The target was antibiotic biosynthesis monooxygenase from Microbulbifer: MNHNLFIIARISPKAEFFEQAKQAILSIVPNTLKEEGCLQFAVHEDGECLFLYEEWRSQEDLDKHYAMPYIAPIFEAYQEWLKEPVEINKLERLA

The starting binder was this nanobody, numbered sequentially along its chain: EVQLVESGGGLVQAGGSLRLFCAASGFTVSSVLMAWLRQAPGKRREWVALISRSGDISYAKSVKDRFTISRDNAKNTVSLQMNSLKPEDTAIYFCAKLAVEGGLLLWSWGQGTQVTVSS

The two are predicted to dock like this:
């Protein structure tokens, strides 16, 4: 059975870098949505954190996403911008 | 214990080649994303090359077609072949892994190996 991968990623920027972190994630959304294995990629915020709701066909497709050249600069910037590492929550869809 | 140990750095003339090695212990290099990054004097650390668990590879534009990342699962190593070296490639080169640990997306780095390219 196909077992799609559902993730909520919580990104917790330092207050002074929140807008920069937000714009960096928004900038990669068009390329991310073109990835064959990306079924959903939605960016939300509550004013303090960014929340990415993601659906991928497989872990292999998510691994491929993390290796994309437009993602590496995000990871580099996050070393300075985030107050804590990105939190990854793997989910099972119920409805 | 997780360890990443870089080697193969040194002094080389412009146009030359070097091969860097990263010996990993405490985890399997094929189970995580592996990367090479570099930091030049006075500059921010920048990514150079990535290889995913499934073997997908990407390079920074400044090194594409000159550098080749590879992975040897039997030896549990990652290497970086650097050809057509330029003075701008002078930096400390770091081997790194990216993995989800305890629900957090974390990078781990080695101590680095110095590469110096003379003109």
């Amino acid at each position: 059975m196909n077992h799609n991968l559902f993730i909520i990623a919580r990104i917790s920027p330092k207050a002074e870098f929140f807008e920069q972190a937000k714009q960096a994630i928004l900038s990669i959304v068009p390329n991310t949505l073109k990835e064959e294995g990306c079924l959903q990629f939605a960016v939300h915020e509550d004013g303090e954190c960014l929340f990415l709701y993601e659906e991928w066909r497989s872990q292999e497709d998510l691994d491929k996403h993390y290796a994309m050249p437009y993602i590496a600069p995000i990871f580099e910037a996050y070393q300075e911008w985030l107050k804590e590492p990105v939190e990854i929550n793997k989910l099972e869809r119920l409805a | 214990e997780v360890q990443l140990v870089e080697s193969g750095g040194g002094l080389v003339q412009a146009g030359g080649s070097l091969r860097l090695f990263c010996a990993a212990s405490g985890f399997t290099v094929s189970s995580v994303l592996m990367a090479w990054l570099r930091q030049a004097p006075g500059k921010r650390r920048e990514w150079v090359a990535l290889i995913s668990r499934s073997g997908d590879i990407s390079y920074a534009k400044s090194v594409k077609d000159r550098f080749t990342i590879s992975r040897d699962n039997a030896k549990n190593t990652v290497s970086l072949q650097m050809n057509s070296l330029k003075p701008e490639d002078t930096a400390i080169y770091f081997c790194a892994k990216l993995a989800v640990e305890g629900g957090l997306l974390l990078w781990s780095w080695g101590q680095g190996t110095q590469v110096t390219v003379s003109s």

All structures and binding effects described here were computed rather than measured, so however plausible, they remain predictions.

The first variant carried L104I in the binder's CDR3, where leucine lay against target P85 and E87. Its predicted binding underperformed the starting design, which remained the current lead. Isoleucine touched the same residues, so the contacts did not explain the loss.

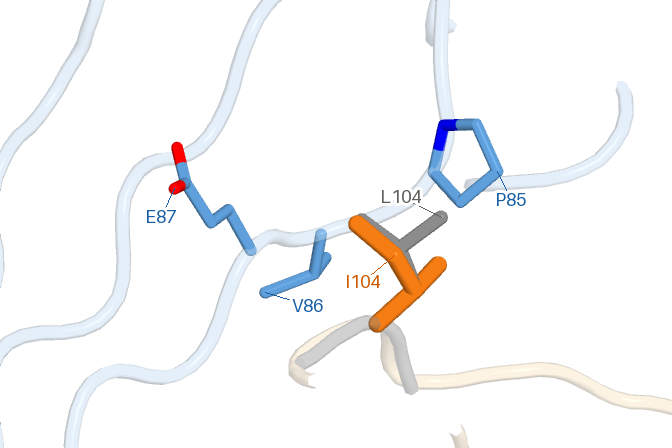
L104I beside target P85, V86 and E87, with the old side chain in gray, the new one in orange and target residues in blue. In every panel, a dashed line is a polar contact in that particular model; the text goes by what most predictions agree on, which may be fewer bonds.

S58G removed a CDR2 serine that hydrogen-bonded to the backbone of target A67. For predicted binding, the mutation was detrimental. Glycine only grazed A67, and the loss probably reflected the missing hydroxyl, perhaps along with a looser backbone.

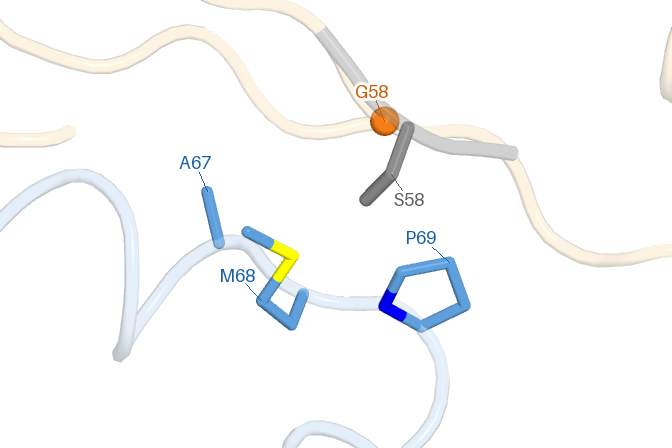
S58G near target A67, M68 and P69.

S52N+V100E+W107Y changed a serine that brushed target D63 and A67, a valine against target I88 and a tryptophan against target F75. With these mutations, the modelled association seemed to improve, and the variant became the current lead. Binder N52 hydrogen-bonded to the backbone of target D63, E100 kept the I88 contact while forming a salt bridge with target K90, and Y107 lay against target E76 and Q79. Binder R45 also gained a salt bridge to E76. The added polar pairings plausibly helped, though no single mutation could be credited.

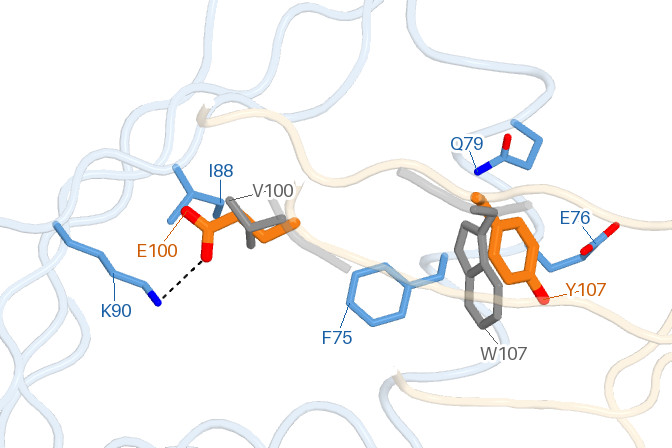
W107Y and V100E with target F75, E76, Q79, I88 and K90.

R53Y+S54T+G103V replaced an arginine salt-bridged to target D63, a serine skimming target E60 and D63, and a glycine whose backbone hydrogen-bonded to that of target I88. This variant's predicted binding fell far below the current lead's, and it could not be placed reliably on the target. Losing the charge pair or crowding the backbone pairing could each have been responsible.

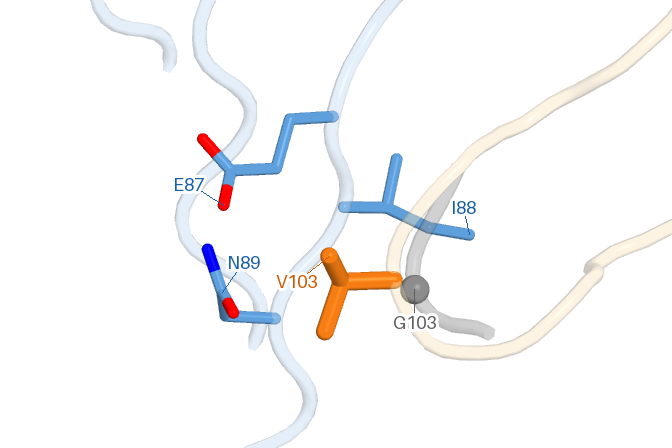
G103V beside target E87, I88 and N89.

L50F enlarged a CDR2 leucine that rested on target A67. The mutation was strongly detrimental to computed binding. Phenylalanine still reached A67, but binder N52 lost its hold on target D63 and A67, and binder R53 no longer packed against D63. The ring was probably too bulky to let its neighbors settle on this helix.

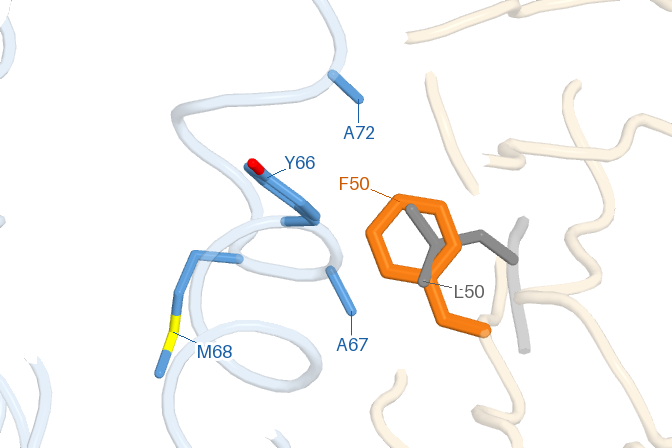
L50F with target Y66, A67, M68 and A72.

Y107L exchanged the CDR3 tyrosine lying against target E76 and Q79. With leucine there, the predicted association appeared to improve, making this the current lead. Binder L107 kept only the Q79 contact, so the gain had no evident source in the contacts, but it suggested that an aromatic ring was not essential here.

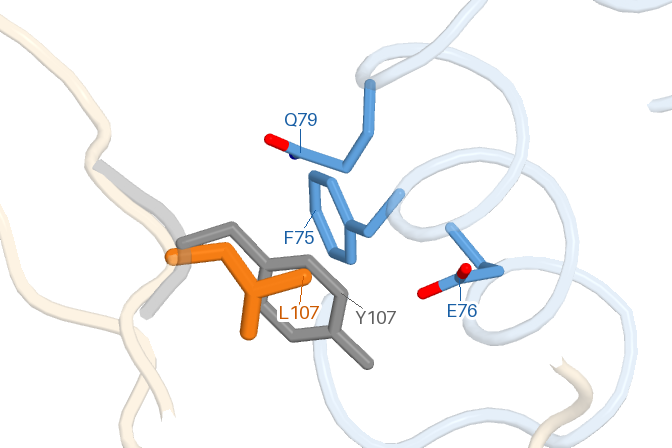
Y107L beside target F75, E76 and Q79.

S54Y+S58W+E100Q altered the serine near target E60 and D63, the serine bonded to target A67, and the glutamate touching target I88 and K90. The variant greatly underperformed the current lead in predicted binding, with no dependable placement on the target. Two large rings may have overcrowded CDR2, while neutral glutamine could not supply a salt bridge.

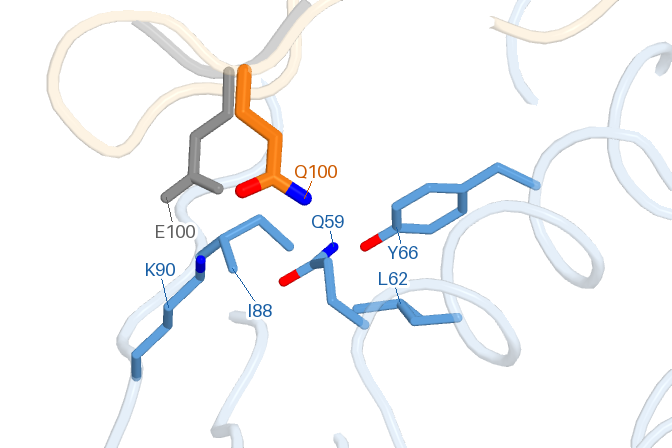
E100Q with target residues including Y66, I88 and K90.

L104W+L105I+L107T changed three CDR3 leucines. The first touched target P85 and E87, the second lay on target Y66 and F75 while pairing with the V86 backbone, and the third touched target Q79. For predicted binding, the combination was highly detrimental. The binder shifted, with its W104 among target residues such as I28, L52 and I71, its I105 against target Y78 and L82, and its T107 without a stable partner. The salt bridges to target E76 and K90 disappeared. Extensive new hydrophobic contact apparently could not make up for disrupting the original arrangement.

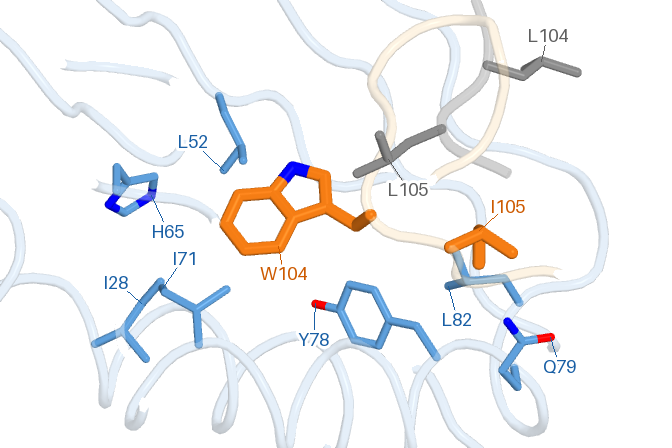
L104W and L105I among target residues including I28, L52, I71, Y78 and L82, with the old binder overlaid on the new pose.

T28A+S54N+L107Y changed a CDR1 threonine with no lasting target contact, the serine skimming target E60 and D63, and the leucine on target Q79. The computed association seemed to improve, and all three mutations passed into the current lead. Binder N54 hydrogen-bonded to the backbone of target E60, while Y107 hydrogen-bonded to target E76 and kept the Q79 contact. Binder A28 remained unengaged, and L104 lost contact with target P85. Because leucine had earlier beaten tyrosine at 107, the gain may have come from the other mutations or from the combination.

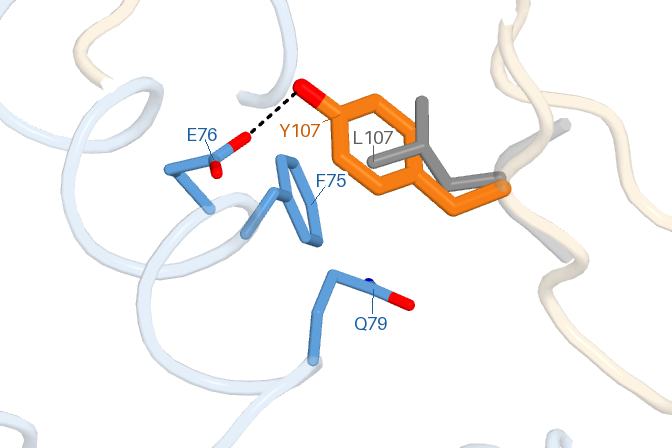
L107Y beside target F75, E76 and Q79.

L105T replaced the leucine nestled against target Y66, F75 and V86, whose backbone also bonded to V86. The variant's predicted binding trailed the current lead's by a wide margin, and no trustworthy pose emerged. Threonine, being short, polar and branched near the backbone, probably could not fill this hydrophobic patch.

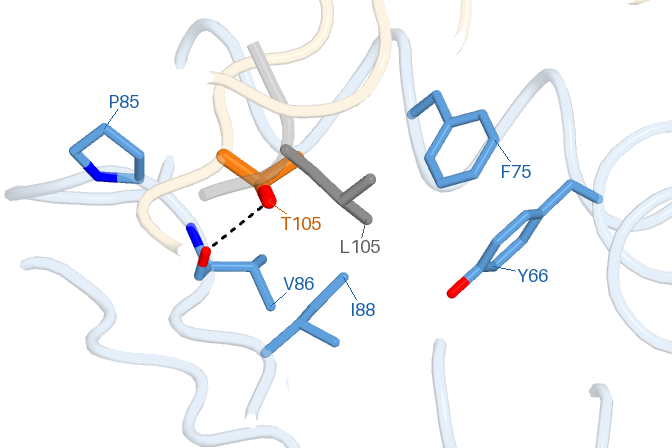
L105T with target Y66, F75, P85, V86 and I88.

L33N+N52T+D56S changed a CDR1 leucine on target Y66, the asparagine engaging target D63 and A67, and an aspartate against target K64. For modelled binding, the set was severely detrimental. Binder N33 touched D63 instead, T52 held no consistent contact, and S56 only brushed target E60. Binder N54 also lost its hydrogen bond. CDR2 seemed to have loosened from the helix, though the blame could not be apportioned.

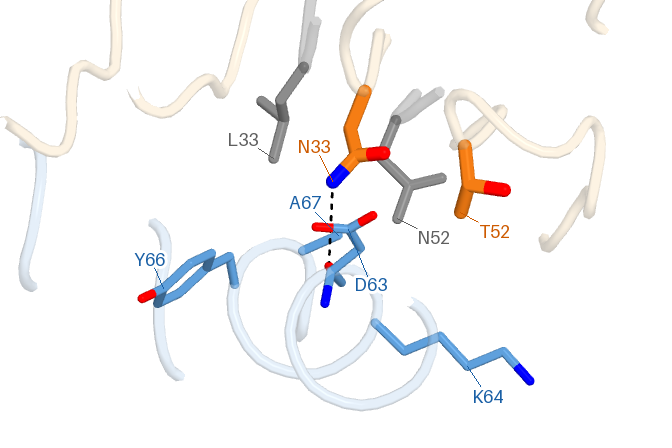
N52T and L33N near target D63, K64, Y66 and A67.

L98Y replaced a CDR3 leucine that leaned on target F75. With this mutation, the predicted association seemed to deteriorate. Tyrosine still met F75, but binder Y107 lost its grip on target E76, and binder D56 came away from target K64. The larger ring may have nudged other residues out of position.

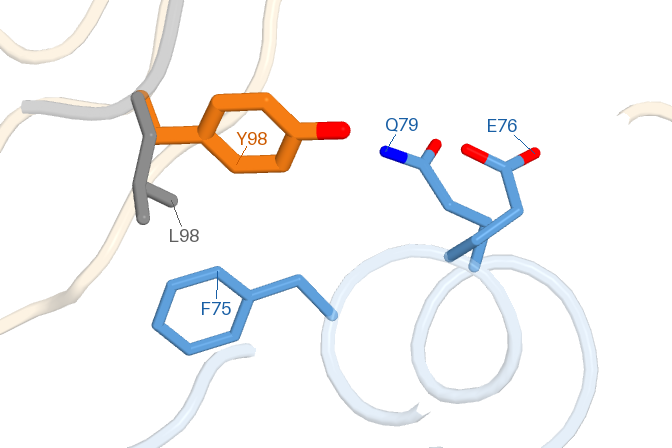
L98Y beside target F75, E76 and Q79.

R53G removed the arginine that lay against target D63 and formed a salt bridge with it. The variant's computed binding fell far short of the current lead's. Glycine made no lasting contact, and binder Y107 no longer packed on target E76, although binder L33 gained contact with target A67. This single mutation pointed to the arginine as an anchor, though glycine's flexibility may have added to the cost.

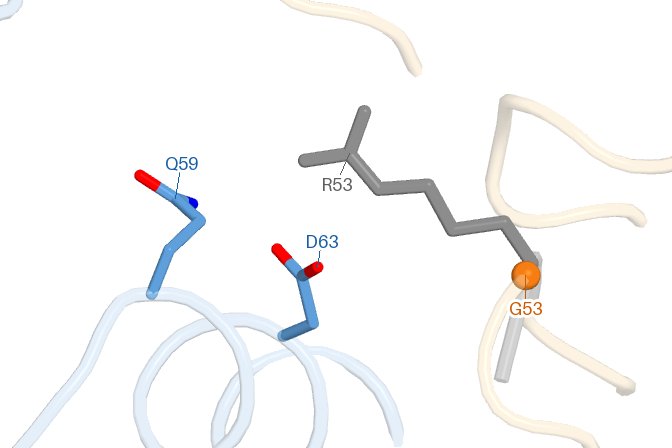
R53G near target Q59 and D63.

N52T+G103N+Y107T altered residues that hydrogen-bonded to target D63, I88 and E76, respectively. The combination was very detrimental to predicted binding. Binder T52 touched D63 without the bond, N103 only skimmed the target around V86 and I88, and T107 scarcely reached target Q79. Binder R45 lost its salt bridge and N54 its hydrogen bond. Weakening several parts of the interface at once likely explained the size of the drop.

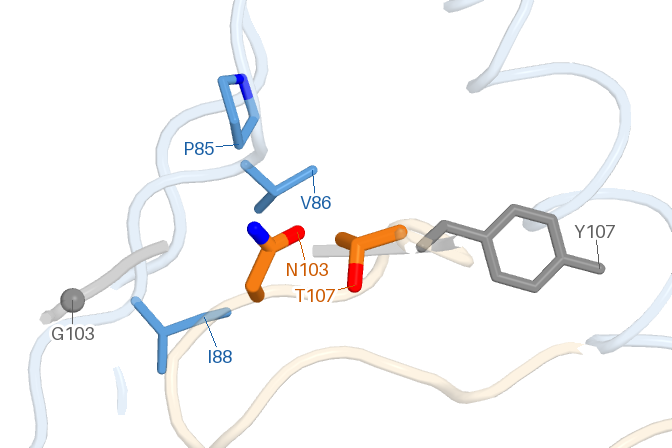
G103N and Y107T with target P85, V86 and I88, the old binder overlaid on the new pose.

Y107K put lysine in place of the tyrosine that engaged target E76 and Q79. With it, the modelled association appeared to deteriorate sharply. Lysine found no steady partner despite the nearby E76, and binder D56 lost contact with target K64. Since leucine and tyrosine had both served here, the position probably needed packing surface more than a positive charge.

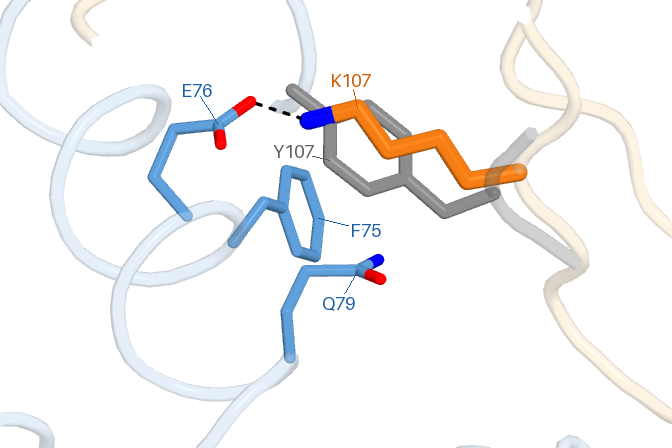
Y107K beside target F75, E76 and Q79.

Y59F removed the hydroxyl from a CDR2 tyrosine that only grazed target P69. The variant's predicted binding paralleled that of the current lead, which was retained. Phenylalanine made the same marginal contact, suggesting that the hydroxyl contributed little.

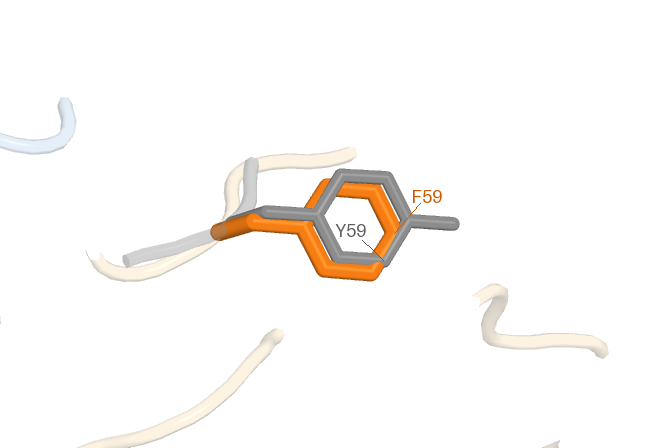
Y59F, with no target residue near enough to be drawn.

The best design overall carried T28A+S52N+S54N+V100E+W107Y. It had a confidently modelled interface and was predicted to bind far better than the starting nanobody.

Its sequence was: EVQLVESGGGLVQAGGSLRLFCAASGFAVSSVLMAWLRQAPGKRREWVALINRNGDISYAKSVKDRFTISRDNAKNTVSLQMNSLKPEDTAIYFCAKLAEEGGLLLYSWGQGTQVTVSS

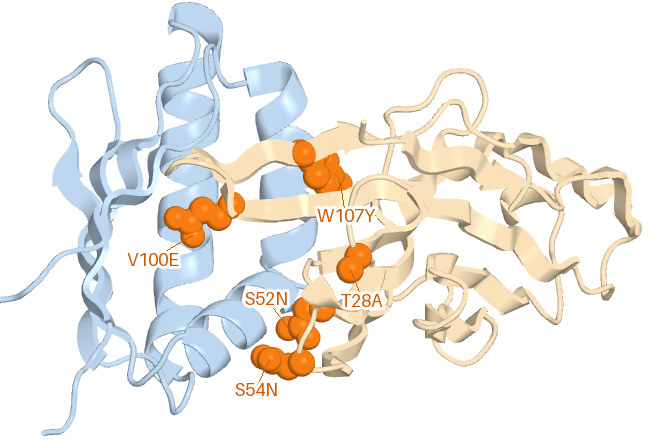
The whole final complex, with the target in pale blue, the binder in pale orange and side chains that differ from the start as orange spheres.

Against this target, the predictions favored a CDR3 anchored by leucine at 105 on target Y66, F75 and V86, with the backbones of binder G103 and L105 paired to target I88 and V86. Leucine was also preferred over tyrosine at binder position 98 and over isoleucine at 104. Position 107 suited leucine or tyrosine against target Q79, but not lysine. The best design added salt bridges from binder E100 to target K90 and from binder R45 to target E76, though neither was tested alone.

Along the target helix spanning E60 to A67, the predictions favored arginine at binder position 53 to pair with target D63, leucine at 50, and compact polar side chains that hydrogen-bonded to the target backbone. Of these, binder S58 was supported by a single mutation, and N52 and N54 only by combinations. The predictions disfavored aromatic bulk at binder positions 50 and 98, glycine at 53 or 58, and a small polar residue such as threonine at 105.